Designing a minibinder against a SpoIIAA-like protein from Thalassobaculum

A tryptophan, with its broad aromatic ring, is the most distinctive residue of the site studied here on a SpoIIAA-like protein from Thalassobaculum. The binder is a helical miniprotein of 68 residues. All structures and binding effects described below are predicted by computation, and none has been measured.

Target sequence (possibly one domain of the protein): MSPEGTAHPASVATGEVPGGRISWEVDYRRLVLIIRLCGGVTDDDLSNGVPEIWHRHPEVLDCATLVDARELTGEGKYGWRGLRDVSSAWKRFAMGRDAGTRVAIVLRDTLLTKLARAVSFDYPGSVFRIFFSVEDAEDWLGMR

Starting binder sequence: MRLMEMVEAYFEQAGSPREEAKEYLREKGFSDREIKIFSDILDALEATPNEASDEELKEVVRRVLEAQ

The predicted pose of the binder on its target:
């Protein structure tokens, strides 16, 4: 008898980076990696934790990425270093196979979002945009 | 102009109250005049509709800088 021992293929894979401040989900139906940043995320959480998701799930090369940072606080003092490290790590991981891949970041602070758009920050290789609503980000990524 | 350095420092304080963010900028070595200009930029962007295009947002920032 096997009442609950059977594993089934999932349309979604999920997990957490150690420390619990970053969680992730790969939605195989929509081909999107969702990364959720919560609380006091640090530069090290980003630099060390996010690339491990890709190495464990290399199929994310076929995916767009949605970074949901609406619950992110400044307590962990993340900054441009962590974001730059993640971008550099992605470039090394993808090796050019990510041309035209979209990365959307959703921030809660509309003022911060308008400021980021005013200074026009783009990443080479991937198309990167910042949003203040998940719905707009999902539309841009083609998830809806 | 040190605008991009202030922007990066402000991002490090995302979610902080404005007075705490100002104190952080002073700790990073920005002058009271520089912080005032940055604050004016933030005020102008806050007053700009969320529907504004990237080009409109860039123009808002440019106008504040030119008024100095």
């Amino acid at each position: 008898m096997s009442p609950e021992g059977t594993a089934h293929p999932a349309s979604v894979a999920t997990g957490e980076v150690p420390g619990g401040r970053i969680s992730w989900e790969v939605d195989y139906r929509r081909l999107v990696l969702i990364i959720r940043l919560c609380g006091g995320v640090t530069d090290d959480d980003l630099s060390n934790g996010v690339p491990e998701i890709w190495h464990r799930h290399p199929e994310v090369l076929d995916c767009a990425t949605l970074v949901d940072a609406r619950e992110l606080t400044g307590e962990g003092k993340y900054g441009w270093r962590g974001l730059r490290d993640v971008s550099s790590a992605w470039k090394r991981f993808a090796m050019g196979r990510d041309a035209g891949t979209r990365v959307a970041i959703v921030l809660r602070d509309t003022l911060l979002t308008k400021l980021a758009r005013a200074v026009s920050f783009d990443y080479p290789g991937s198309v990167f945009r910042i949003f203040f609503s998940v719905e707009d980000a999902e539309d841009w990524l083609g998830m809806r | 102009m040190r605008l991009m350095e202030m922007v990066e420092a402000y991002f490090e304080q995302a979610g902080s109250p404005r007075e705490e963010a100002k104190e952080y900028l002073r700790e990073k070595g920005f002058s009271d005049r520089e912080i005032k200009i940055f604050s004016d930029i933030l005020d102008a962007l806050e007053a700009t509709p969320n529907e504004a295009s990237d080009e409109e947002l860039k123009e808002v920032v440019r106008r504040v800088l030119e008024a100095q």

Initially, the binder's first and third helices lie against target residues W80, L111, L112, L115 and V119. The following loop and fourth helix meet target K114, R117, A118 and F132. Every replacement is made in the binder, and each trial is compared with the working design, the best one so far.

Trial 1. E12D/A14E/K58A ranks worse and is dropped. Originally, E12 in the first helix only grazes the target, loop residue A14 makes a backbone hydrogen bond with target G74, and K58 in the fourth helix lies against target A118 and hydrogen-bonds to S120. The variant has no reliable pose, so the loss cannot be traced to any one replacement.

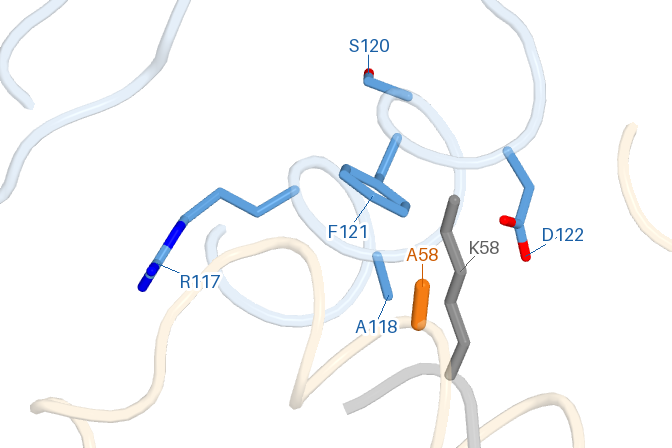
K58A beside target R117, A118, S120, F121 and D122, with the old side chain gray, the new one orange and target residues blue. Throughout, dashed lines are the polar contacts of just the one model drawn; a bond that most other predictions lack is treated as absent in the text.

Trial 2. L42I leaves the ranking about the same, and leucine stays. In the third helix, either side chain rests on target L111 and L115. This greasy patch appears to accept both isomers, which match in size and differ in branching.

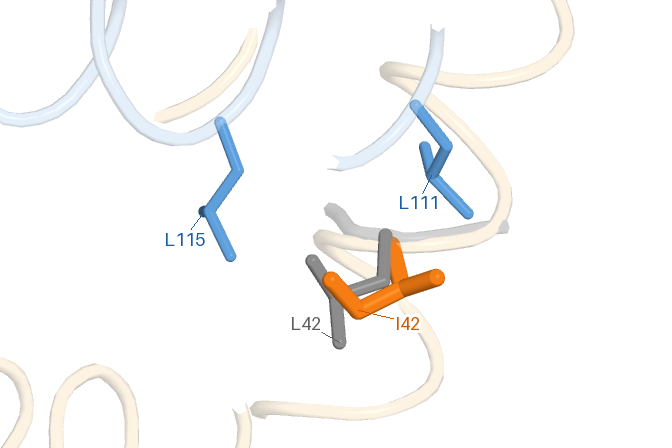
L42I with target L111 and L115.

Trial 3. L42Y/T48G/P49D is predicted to bind far worse and is discarded. L42 had covered the two target leucines, while in the loop T48 made a backbone hydrogen bond to target K114 and P49 brushed it. No dependable pose emerges. A bulky ring at 42 or a more flexible loop could each be responsible.

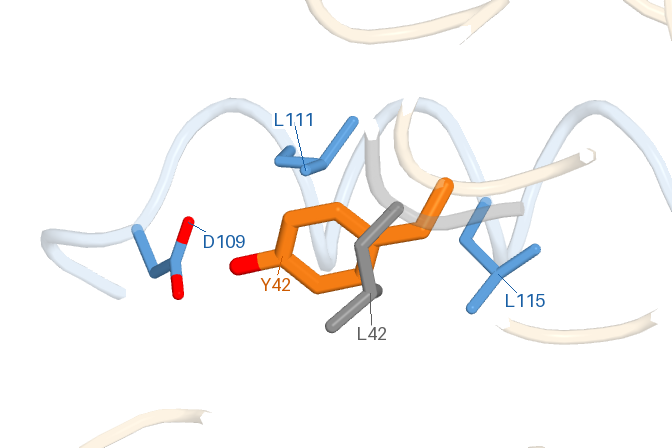
L42Y with target D109, L111 and L115.

Trial 4. L57Y ranks better and enters the working design. In the fourth helix, the tyrosine sits against target K114, R117 and A118, just as the leucine did. Binder L45 gains contact with K114, while binder A52 loses its backbone hydrogen bond to R117. The ring may cover the long lysine and arginine side chains more fully, although the contacts alone do not explain the gain.

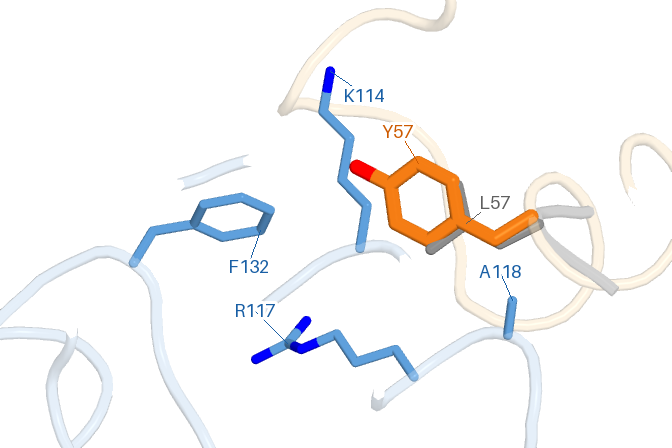
L57Y with target K114, R117, A118 and F132.

Trial 5. With V7G/E8D/L45E, the design ranks far worse, and the set is dropped. In the first helix, V7 had touched target L115 and V119, and E8 had lain on W80 and formed a salt bridge with R84. L45, in the third helix, had covered target K114, L115 and A118. The variant cannot be placed with confidence. Glycine removes a nonpolar side chain, aspartate has less reach, and glutamate brings charge to a largely hydrophobic surface, so any of them may contribute.

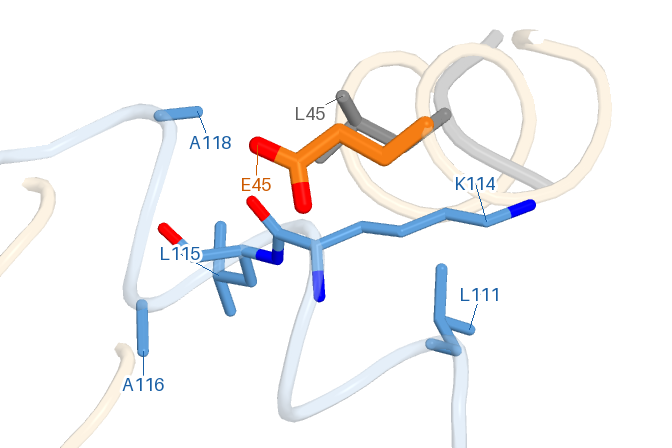
L45E, laid onto the earlier design's pose, with target L111, K114, L115, A116 and A118.

Trial 6. F11Y makes no appreciable difference to predicted binding and is not adopted here. The ring, in the first helix, stays on target L112, and the new hydroxyl adds a hydrogen bond to that residue's backbone. The bond may only repay the cost of taking the hydroxyl out of water.

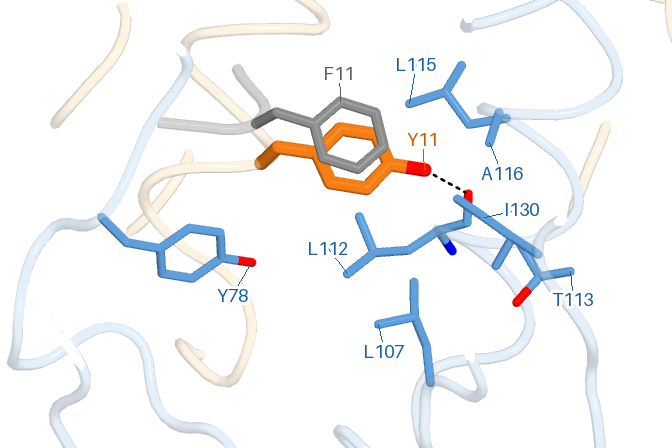
F11Y with target Y78, L107, L112, T113, L115, A116 and I130.

Trial 7. N50S is predicted to bind better and is carried forward. The loop asparagine had hydrogen-bonded to target K114 and touched F132. Serine keeps F132, adds contact with D109 and makes a backbone hydrogen bond to R117. Binder A52 regains its bond to R117, and binder D54 and K58 reach target F121. In exchange, binder L45 and E46 lose their backbone bonds to K114, and D54 no longer packs against R117. The smaller side chain seems to let the loop settle into a better position.

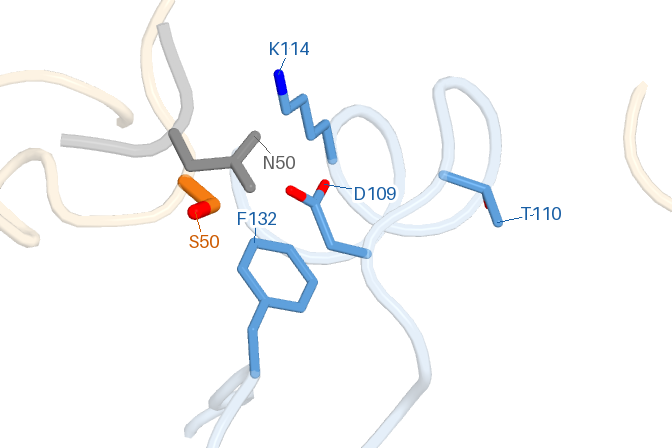
N50S with target D109, T110, K114 and F132.

Trial 8. L42E ranks worse, so leucine remains. Glutamate still contacts target L111 and L115, and binder L3 gains a contact with target V119. The likely penalty is a carboxylate held against two leucines, which offer nothing to balance its charge.

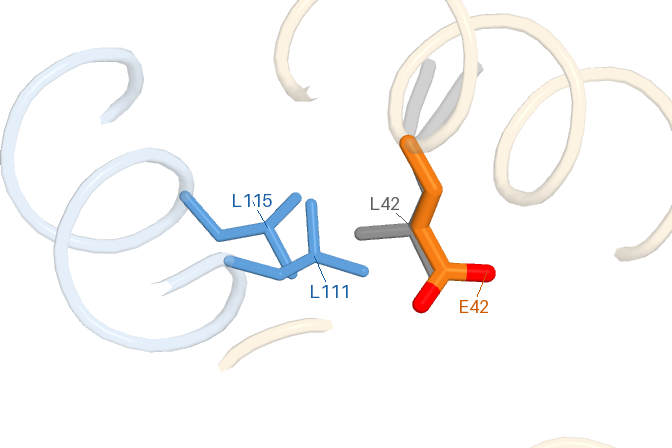
L42E with target L111 and L115.

Trial 9. S50D is predicted to bind far worse and is not kept. Aspartate forms a salt bridge with target K114 but gives up the serine's contacts with D109, F132 and R117. Binder A52 also loses its bond to R117, and binder M4 and V7 lose contact with target Y123 and W80, respectively. Some earlier contacts return, including the bond from binder L45 to K114. Repulsion from target D109 may displace the loop, at a cost that the salt bridge does not cover.

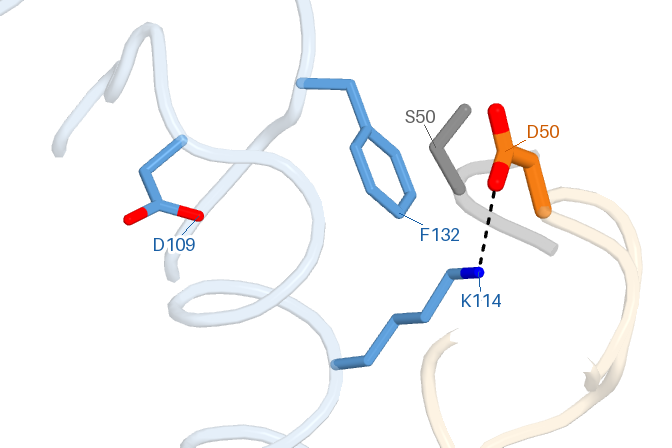
S50D with target D109, K114 and F132.

Trial 10. L42Y, now tested alone, ranks far worse and is dropped. Leucine's fit against target L111 and L115 gives way to a complex with no reliable pose. Since isoleucine is tolerated, the tyrosine is probably too large, and perhaps too polar, for this space. It could have been enough to cause the result of trial 3.

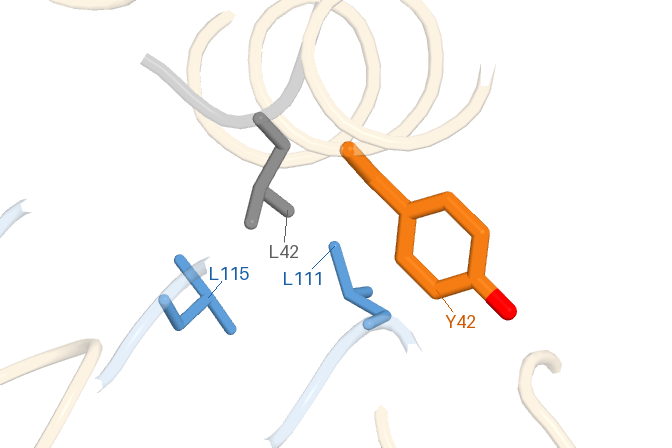
L42Y with target L111 and L115.

Trial 11. M4K/F11K/Y57V is predicted to bind far worse, leaving the working design unchanged. In the first helix, M4 had rested on target V119 and Y123, and F11 on W80, L112 and A116. Y57 had spanned target K114, R117, A118 and F132. The variant's placement is uncertain. Two lysines now occupy hydrophobic positions and valine offers much less surface than tyrosine, but their effects cannot be separated.

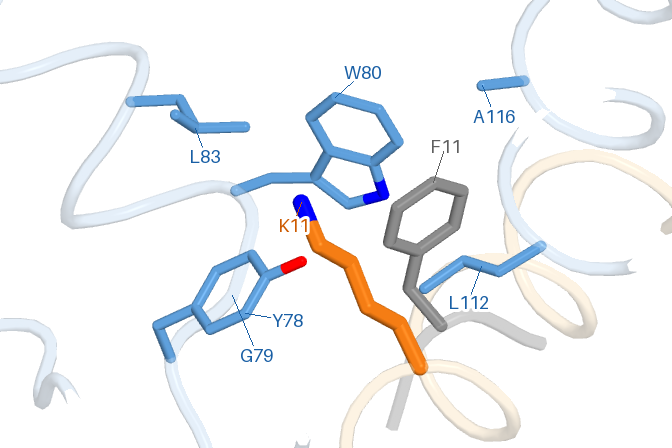
F11K with target Y78, G79, W80, L83, L112 and A116.

Trial 12. S50Y ranks worse, and serine is retained. The ring touches target F132 but loses the contact with D109 and the backbone bond to R117. Binder D54 and K58 leave target F121, and L45 bonds to K114 again, much as before trial 7. Asparagine, aspartate and tyrosine all trail serine, suggesting that this loop position needs a small side chain.

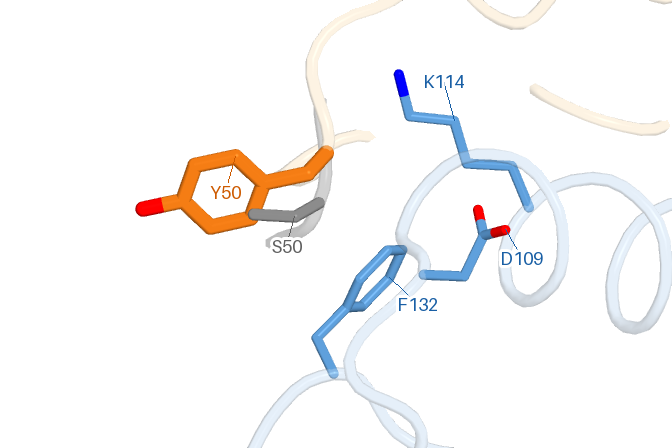
S50Y with target D109, K114 and F132.

Trial 13. For E8L, predicted binding is far worse, and glutamate stays. Leucine still lies on target W80 but cannot form the salt bridge with R84. Binder V7 and F11 both lose contact with W80, and M4 shifts from target Y123 to F121. The charge pair probably holds the first helix in place against the tryptophan.

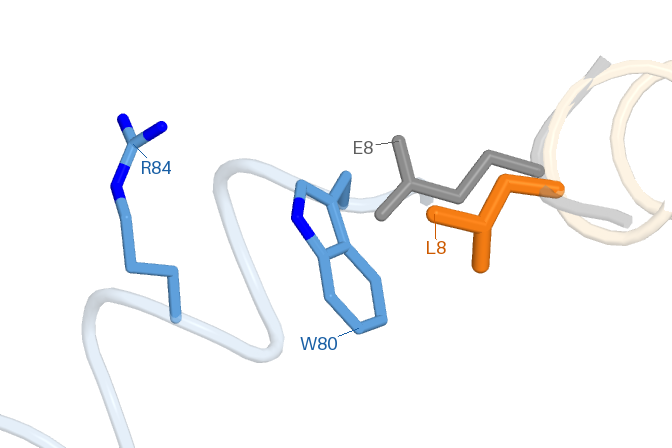
E8L with target W80 and R84.

Trial 14. F11Y/D54T/K58G ranks better and becomes the working design. Y11 keeps target W80 and L112, trades A116 for G76, and hydrogen-bonds to the L112 backbone. In the fourth helix, T54 gives up the aspartate's salt bridge with target R117, keeps F121 and adds R129. G58 only skims A118, F121 and D122, where lysine had pressed on F121. Binder V7 loses contact with target V119. The smaller residues may let the fourth helix sit closer. F11Y alone was neutral in an earlier design, but no single replacement can be credited here.

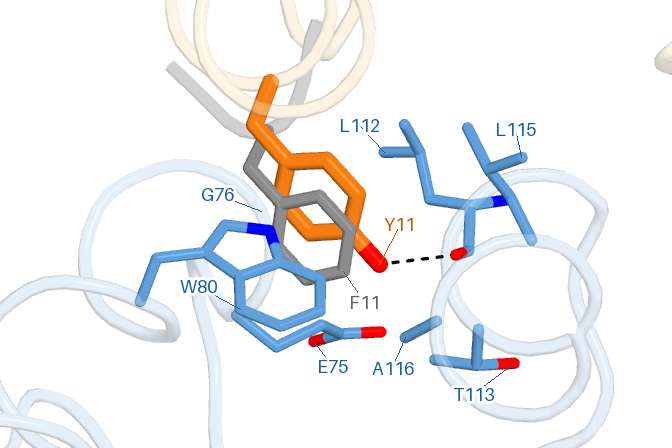
F11Y with target E75, G76, W80, L112, T113, L115 and A116.

Trial 15. E27Q/F38L/S39D ranks about level with the working design and is not adopted. Positions 27 and 39, in the second and third helices, make no lasting target contact before or after. L38 touches target L115 as F38 did, and binder V7 and V61 pick up contacts with target V119 and A118, respectively. An aromatic ring at 38 therefore seems unnecessary.

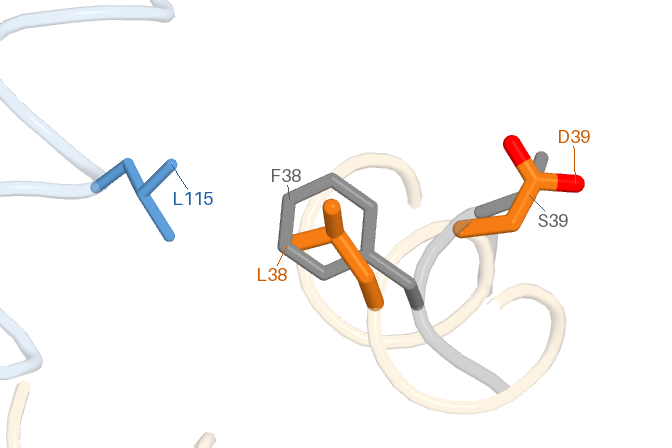
F38L/S39D with target L115.

Trial 16. A14I/I41V/Y57D is predicted to bind far worse and is set aside. A14 had only grazed target K77 and L112, and I41, in the third helix, had only grazed L115. Y57 had lain across target K114, R117, A118 and F132. No trustworthy pose is found. Losing that ring is a plausible cause, even though aspartate complements the nearby positive charges, but the replacement is not tested alone.

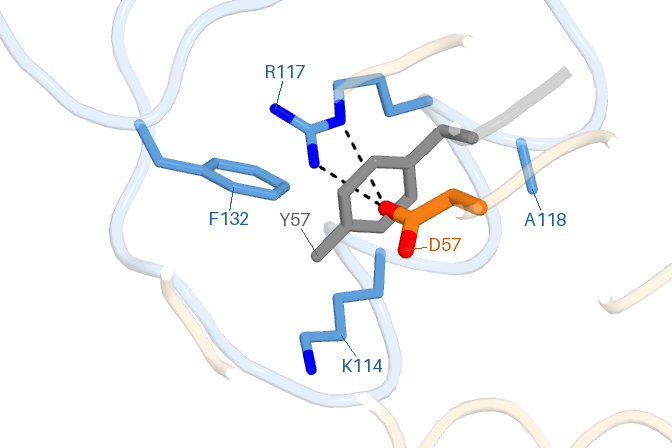
Y57D with target K114, R117, A118 and F132.

The best design comes from trial 14 and carries F11Y/N50S/D54T/L57Y/K58G. It ranks far better than the starting binder, and its interface is predicted with confidence.

Final binder sequence: MRLMEMVEAYYEQAGSPREEAKEYLREKGFSDREIKIFSDILDALEATPSEASTEEYGEVVRRVLEAQ

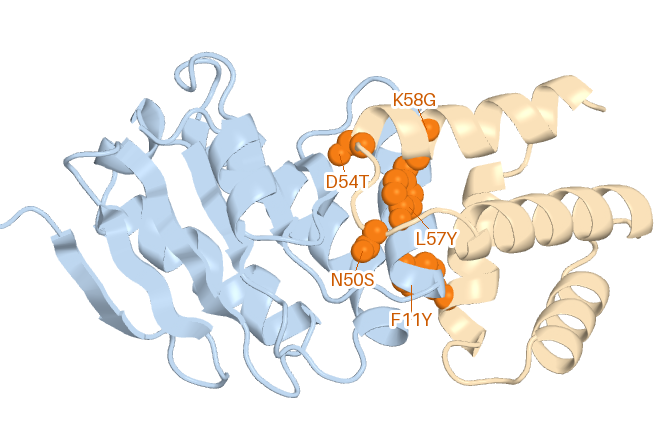
The final complex, with the target pale blue, the binder pale orange and side chains that differ from the start as orange spheres.

The predictions favor a binder that covers target W80, L111, L112, L115 and V119 with largely nonpolar side chains, supplied here by M4, V7, Y10, Y11, F38, L42 and L45. Binder position 42 suits leucine or isoleucine, and position 11 accepts phenylalanine or tyrosine. At the edge of this patch, glutamate at binder position 8 is favored, lying on target W80 and pairing with R84.

Across the rest of the site, the predictions favor serine at binder position 50, beside target D109, with the loop backbone bonded to target K114 and R117. Tyrosine is preferred to leucine at binder position 57, over target K114, R117, A118 and F132. Threonine at 54 and glycine at 58, near target F121, are supported only as a set with Y11. The choices to avoid are glutamate or tyrosine at 42, a larger or acidic residue at 50, and loss of the salt bridge at 8.